# An antibody Fv against an Actinomycetes metal associated protein

Target, a metal associated protein from Actinomycetes: MPSNVTAPVTTAYAVAGMSCGHCSATLTRVIGELDGVTGVDVQHDTGRVTVTADAEPDDAAIAEVVDEAGYELTGRV

Starting Fv, numbered sequentially along each chain: VH: DVQLVESGGGLVQPGGSRKLSCSASGFTFSDDVMHWVRQAPEKGLEWVAYINQNGNTKYYADTVKGRFTISRDDPKNTLFLQMTSLRSEDTAMYYCVRDKFERLGFVIDFWGQGTTLTVSS VL: DIVMTQATSSVPVTPGESVSISCRSSKSLEERPDYNDLYWFLQRPGQSPQLLIYRASTRASGVPDRFSGSGSGTAFTLTISRLEAEDVGVYYCMQSRDYPATFGAGTKLELK

Co-folded model of the target and the binder:
């Protein structure tokens, strides 16, 4: 069986700067627009963002859209 | 053509219950955050409730917490406000309000015409 | 909760003049430089509110350019140049920085 068909990958990130009530809706939208991302769960209170994708996500691409939205990706958790 | 049409208001006795509805058309309802905002007669605006596009994050004003529940039915393009334990202070015009994604964030950009709730014995 | 203050409740106006409406918040609304979670809405008599300005200074689609917003942090101004009779009504500022979202008490513009 070729390994090019994989189960969804879930990766957790820490995001700083979530001091607003609308942060989860914004991050869900901007990260969800990246190619291959199939789900985004944002825990506003902890700063934890869980990304589900069809392959290993591109951390640099996620960091870029997070930064453009006014937040800071600080790493994987 | 964007439309938000509220319904379900009317006269209710104190302690009663009522469910308001808002029918949405002309946009992709499931993409947007939605709010209820109310305005008592001859008074200013009071934000009441928020529900995000996924329905998994809800916020309420302290004045309604525990009595009101916001919900959405995306296949039917409908927003709801379930109200219980109604008080005379809940008498107001209730507006359905859209919060649309607009570069880098959501923007509260469209209001319905409102539905009037009167809580009186 | 963030308190939004519109100190002036009513302003008598004449068509053609320029008018400014002030709004202050009890907490900074600035999320990032030049990104303030501040709205201006107009409610004309008998109508629902309509969006004029969002993010303190961005004019909503279809809003005439005689409406402009300025300010940042805790102090904001809506300016209407060359006021028209149809601009009368109640102007509300609102913050969405923190929930619960909160409105100012409104500033009514009315013809002299």
């Amino acid at each position: 069986m070729p390994s090019n068909v994989t189960a969804p990958v879930t990766t957790a990130y820490a995001v700083a700067g979530m001091s607003c009530g609308h942060c989860s809706a914004t991050l869900t939208r901007v990260i969800g627009e990246l190619d291959g991302v199939t789900g985004v769960d944002v825990q506003h209170d902890t700063g934890r963002v869980t990304v589900t994708a069809d392959a290993e996500p591109d951390d640099a691409a996620i960091a870029e859209v997070v930064d453009e939205a006014g937040y800071e990706l600080t790493g994987r958790v | 053509d964007v439309q938000l049409v509220e319904s379900g208001g009317g006269l209710v006795q104190p302690g009663g219950s009522r469910k308001l509805s808002c029918s949405a058309s002309g946009f992709t309802f499931s993409d947007d955050v939605m709010h209820w905002v109310r305005q008592a007669p001859e008074k200013g605006l009071e934000w009441v409730a928020y529900i995000n596009q996924n329905g998994n994050t809800k916020y309420y004003a302290d004045t309604v917490k525990g009595r009101f529940t916001i919900s959405r039915d995306d296949p039917k393009n409908t927003l709801f406000l379930q109200m219980t334990s109604l008080r005379s202070e809940d008498t107001a015009m209730y507006y359905c309000v859209r919060d649309k994604f607009e570069r880098l964030g959501f923007v509260i950009d469209f209001w319905g015409q409102g539905t009037t709730l009167t809580v009186s014995s | 909760d963030i308190v939004m203050t519109q100190a002036t409740s009513s302003v008598p106006v004449t068509p053609g003049e320029s008018v400014s409406i002030s709004c202050r918040s009890s907490k900074s609304l600035e999320e990032r430089p030049d990104y303030n979670d501040l709205y201006w809405f107009l409610q004309r008599p008998g109508q629902s509110p309509q969006l004029l300005i969002y993010r303190a200074s961005t004019r909503a689609s279809g809003v005439p350019d005689r409406f402009s917003g300025s300010g940042s942090g805790t102090a904001f101004t809506l300016t209407i140049s060359r006021l028209e009779a149809e601009d009368v009504g109640v102007y509300y500022c609102m913050q969405s920085r923190d929930y619960p979202a909160t409105f100012g008490a409104g500033t009514k513009l009315e013809l002299k």

All structures are computed, and every effect comes from comparing predicted interfaces, not from measurement.

## Heavy-chain loops along the target helix

The first variant carries heavy Leu104→Ile in CDR-H3, where leucine only grazes target Thr26 and Glu68. Against the template (the best design so far), the prediction is no real change in affinity. Isoleucine makes no lasting contact, so this swap probably has little to disturb. The template stays.

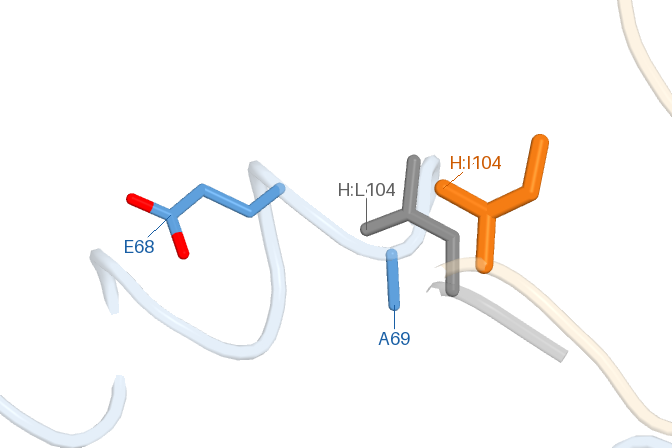
Heavy Leu104→Ile near target Glu68 and Ala69, with the old side chain gray, the new one orange and target residues blue. Here and below, any dashes link polar atoms that lie close in one sampled model; a bond that most other predictions lack is treated as absent in the text.

Heavy Gln53→Phe comes with light Asp37→Pro. The glutamine, in CDR-H2, rests on target Ala25 and hydrogen-bonds to its backbone; the aspartate brushes target His22. The predicted binding verdict is unfavorable. Phenylalanine lies against target Ala25, Thr28 and Arg29, proline has no stable contact, and heavy Asp31 gains a salt bridge to target Arg29. Losing the glutamine's hydrogen bond may outweigh these gains, though proline could also distort its loop.

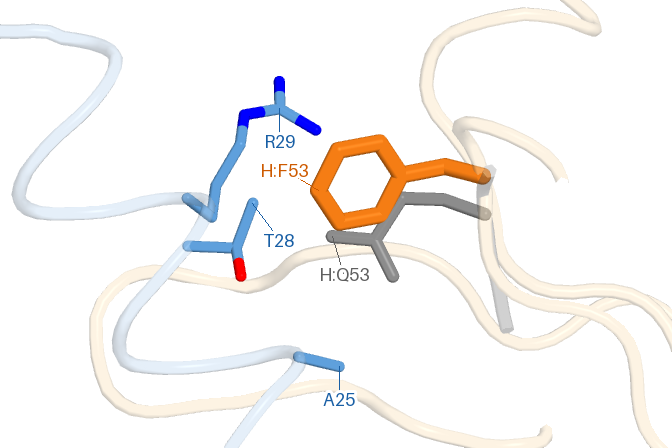
Heavy Gln53→Phe beside target Ala25, Thr28 and Arg29.

## The light-chain loops and the heavy-chain rim

Light Glu31→Val and light Arg32→Thr alter CDR-L1. The glutamate touches target Cys20 and hydrogen-bonds to His22 and Tyr71, while the arginine leans on target Gly70. This binder is predicted to be a weaker hit than the template. Valine keeps no steady contact, threonine hardly reaches Gly70, and heavy Tyr59 loses its hydrogen bond to the target Gly21 backbone. Either shortened side chain could be responsible.

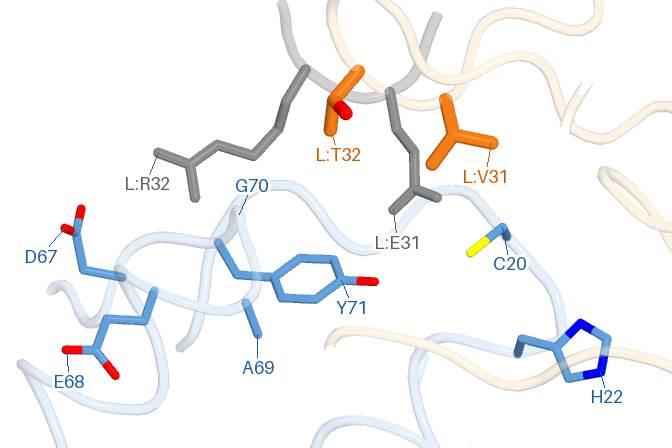
Light Glu31→Val and Arg32→Thr with target Cys20, His22 and Asp67 through Tyr71.

Light Arg32→Glu reverses the charge resting on target Gly70. The variant shows a large loss in predicted affinity, and no reliable binding arrangement emerges. Target Asp67 and Glu68 lie nearby, so repulsion between like charges is a plausible cause.

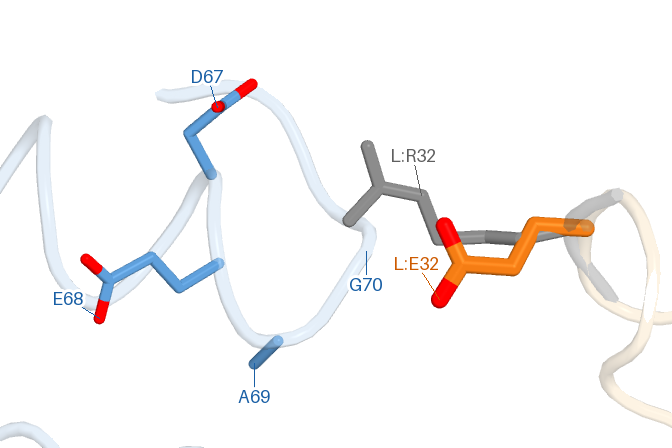
Light Arg32→Glu beside target Asp67 through Gly70.

Heavy Asn52→Arg replaces a CDR-H2 residue in faint contact with target Ser24. The computed verdict is strongly unfavorable. The Fv cannot be placed with confidence, leaving no contacts to interpret; perhaps the long, charged side chain does not fit against the helix.

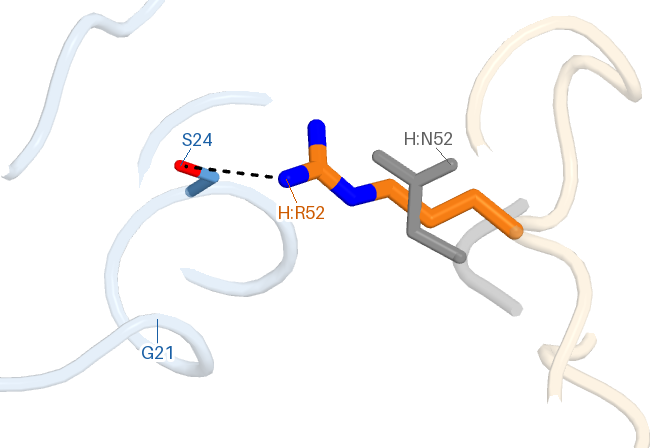
Heavy Asn52→Arg near target Gly21 and Ser24.

Light Glu31→Pro is paired with light Tyr99→Trp. The glutamate contacts target Cys20, His22 and Tyr71, and the tyrosine, in CDR-L3, covers target Gly21. The modelled binder is comparable to the template, which is kept. Proline just skims target Ser19, but tryptophan covers Gly21 and His22 and hydrogen-bonds to the Gly21 backbone, a bond heavy Tyr59 loses. Heavy Asp99 and Phe106 also engage His22. Gains and losses may cancel.

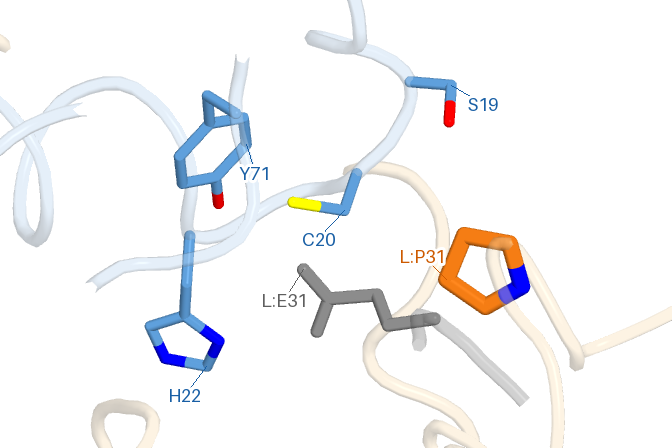
Light Glu31→Pro with target Ser19, Cys20, His22 and Tyr71.

Heavy Val33→Ala trims a CDR-H1 side chain that lightly touches target Ala25. The prediction is a loss in affinity, with no dependable placement of the Fv. So slight a contact does not explain this; valine may instead support the neighboring loops.

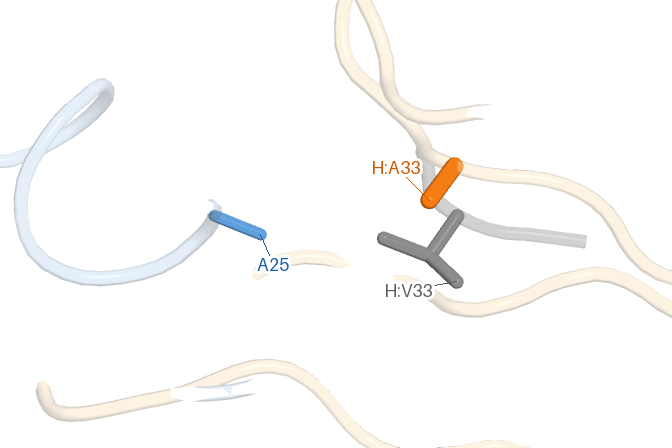
Heavy Val33→Ala beside target Ala25.

Light Arg32→Glu returns with light Arg97→Leu. Arg32 rests on target Gly70, and Arg97, in CDR-L3, hydrogen-bonds to target Ser19. For this pair, the predicted verdict is unfavorable. Glutamate only brushes target Ala69 and Gly70, while leucine gives up the Ser19 bond and forms a backbone-to-backbone one with target Gly21. Charge repulsion may again contribute, although the contacts leave unexplained why the drop is smaller than with Arg32→Glu alone.

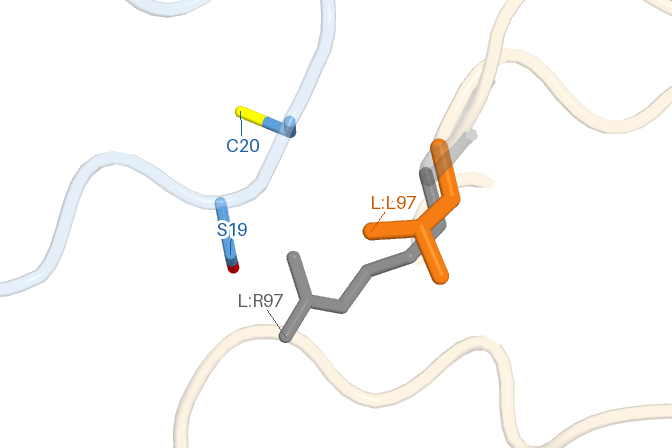
Light Arg97→Leu near target Ser19 and Cys20.

Heavy Thr57→Asp changes a CDR-H2 residue that scarcely meets target Ser24. The binder is expected to be about as strong a hit as the template, which stays. Aspartate and heavy Tyr50 both hydrogen-bond to Ser24, and heavy Asp99 bonds to target His22. However, light Glu31 loses its His22 bond and heavy Tyr59 its Gly21 bond, suggesting an even trade.

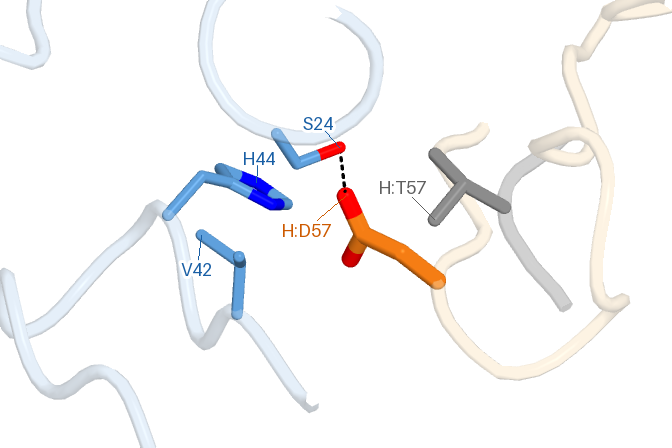
Heavy Thr57→Asp with target Ser24, Val42 and His44.

Light Arg32→Thr alone replaces the arginine on target Gly70. The variant shows a predicted loss in affinity. Threonine merely grazes target Gly70 and Tyr71, and heavy Tyr59 again loses its Gly21 bond. This mutation could therefore account for the earlier loss alongside Glu31→Val. With threonine and glutamate both falling short, the site appears to prefer a long, positive side chain.

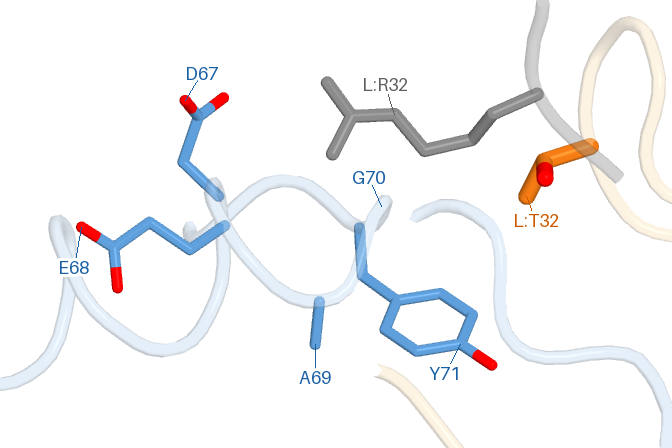
Light Arg32→Thr beside target Asp67 through Tyr71.

## Around target His22 and the helix face

Heavy Phe106→Trp enlarges a CDR-H3 ring lying against target Ala25, Thr26 and Arg29. The computed binding verdict is favorable, and this variant becomes the template. Tryptophan spans target His22, Ala25 and Thr26 and hydrogen-bonds to Thr26. Heavy Thr57 gains a bond to target Ser24, while light Glu31 settles against His22 and loses its Tyr71 bond. The likely advantage is that an indole offers both a broader surface and an NH donor, which phenylalanine lacks.

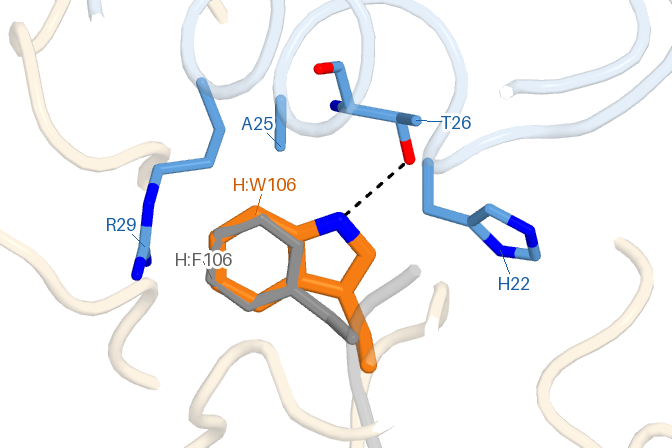
Heavy Phe106→Trp with target His22, Ala25, Thr26 and Arg29.

Heavy Asn54→Trp replaces a CDR-H2 residue that hydrogen-bonds to the backbone of target Val40, in a strand. This binder is predicted to be a weaker hit than the template. Tryptophan spreads over target Thr28, Thr38, Gly39 and Val40, and heavy Asn56 takes over the backbone bond. Heavy Asp99 replaces light Glu31 in bonding to target His22, and heavy Tyr59 leaves target Gly21. The bulky ring may shift the Fv at a site better suited to a small polar group.

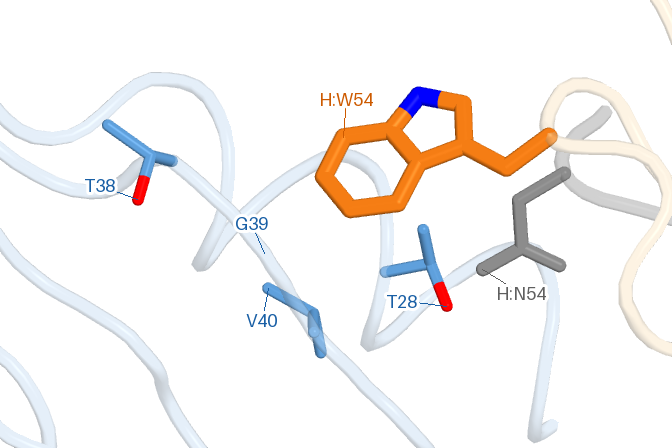
Heavy Asn54→Trp against target Thr28, Thr38, Gly39 and Val40.

Heavy Phe101→Trp, in CDR-H3, is combined with light Tyr99→Trp. The old rings rest on target Arg29 and Gly21, respectively. The prediction is a gain in affinity, and both mutations enter the template. Heavy Trp101 covers Thr26 as well as Arg29; light Trp99 covers Gly21 and His22 and bonds to the Gly21 backbone. Heavy Asn52 gains contact with target Ala25, heavy Asp99 bonds to His22 in place of light Glu31, and heavy Tyr59 lets go of Gly21. Wider aromatic coverage probably helps, but neither mutation can be credited alone.

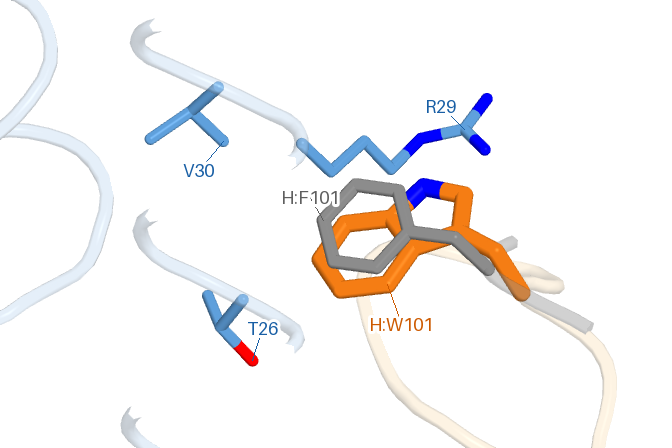
Heavy Phe101→Trp beside target Thr26, Arg29 and Val30.

Light Arg97→Glu and light Trp99→Asp put two acids into CDR-L3. The arginine hydrogen-bonds to target Ser19 and Gly21 and touches Cys20; the tryptophan holds Gly21 and His22. The modelled verdict is strongly unfavorable. Glutamate barely reaches Cys20 and Gly21. Aspartate contacts both and keeps the Gly21 backbone bond but abandons His22, while light Glu31 loses Cys20. Together the mutations probably loosen the grip on this loop.

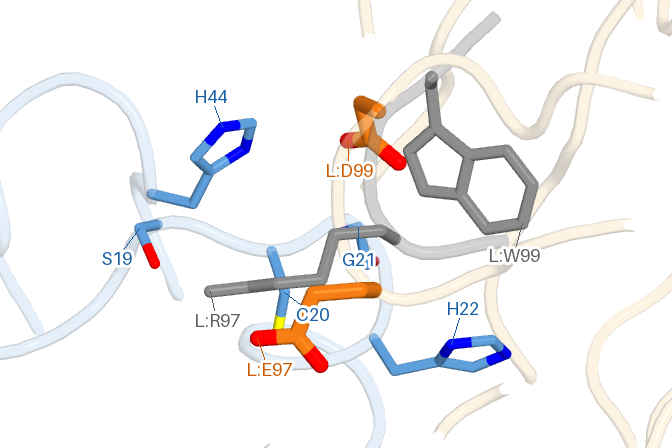
Light Trp99→Asp and Arg97→Glu with target Ser19 through His22 and His44.

Heavy Tyr50→Gln and heavy Asn52→Ala shrink two CDR-H2 side chains. The tyrosine skims target Gly21, His22 and Ala25; the asparagine bonds to target Ser24 and rests on Ala25. The binder is predicted to be a far weaker hit than the template. Glutamine bonds to the Gly21 backbone, but alanine hardly touches Ser24. Heavy Thr57 reaches target Val42 and heavy Tyr59 reaches Gly21 and His44, while light Arg97 loses its backbone bonds to the target and light Glu31 loses Cys20. This suggests a shifted Fv, which either mutation might cause.

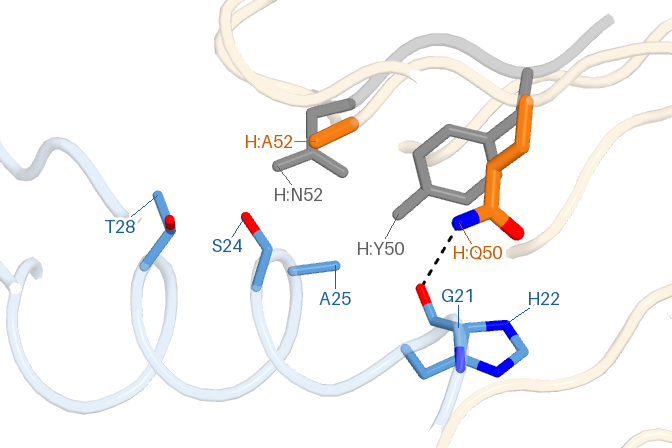
Heavy Asn52→Ala and Tyr50→Gln near target Gly21, His22, Ser24, Ala25 and Thr28.

## The interface as a whole

The best design carries heavy Phe101→Trp, heavy Phe106→Trp and light Tyr99→Trp. It is predicted to bind far better than the starting Fv, with moderate confidence in the modelled interface.

Its sequence: VH: DVQLVESGGGLVQPGGSRKLSCSASGFTFSDDVMHWVRQAPEKGLEWVAYINQNGNTKYYADTVKGRFTISRDDPKNTLFLQMTSLRSEDTAMYYCVRDKWERLGWVIDFWGQGTTLTVSS VL: DIVMTQATSSVPVTPGESVSISCRSSKSLEERPDYNDLYWFLQRPGQSPQLLIYRASTRASGVPDRFSGSGSGTAFTLTISRLEAEDVGVYYCMQSRDWPATFGAGTKLELK

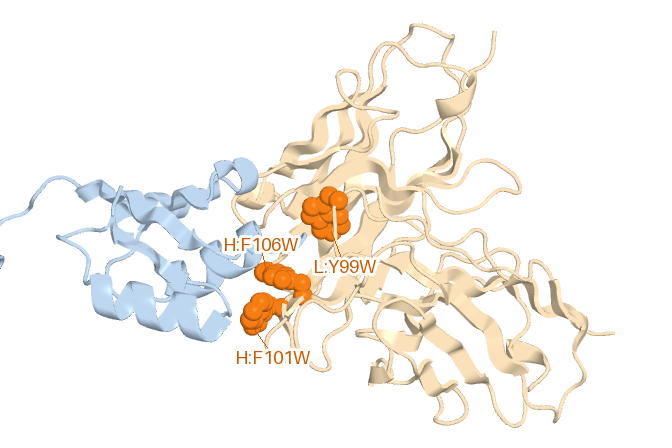
The final complex, with the target pale blue, the binder pale orange and side chains that differ from the start as orange spheres.

The predictions favor broad aromatic side chains over target His22 and the helix face of Ala25, Thr26 and Arg29. Tryptophan at heavy 106 has the clearest support, while those at heavy 101 and light 99 help as a pair. They also favor hydrogen-bonding partners: light Arg97 and Trp99 for the target's Ser19–Gly21 loop, heavy Asp99 for His22, and heavy Asn52, Gln53 and Asn54 for Ser24 and the backbones of Ala25 and Val40. Light 32 appears to need a long, positive side chain near the target's acidic patch.

The predictions disfavor acids at light 32 or at light 97 and 99 together, bulk at heavy 52 and 54, and trimming heavy Val33 or the heavy Tyr50–Asn52 pair. Extra contacts alone are not enough: they seem to pay when the surrounding grip on the target's loop and helix survives.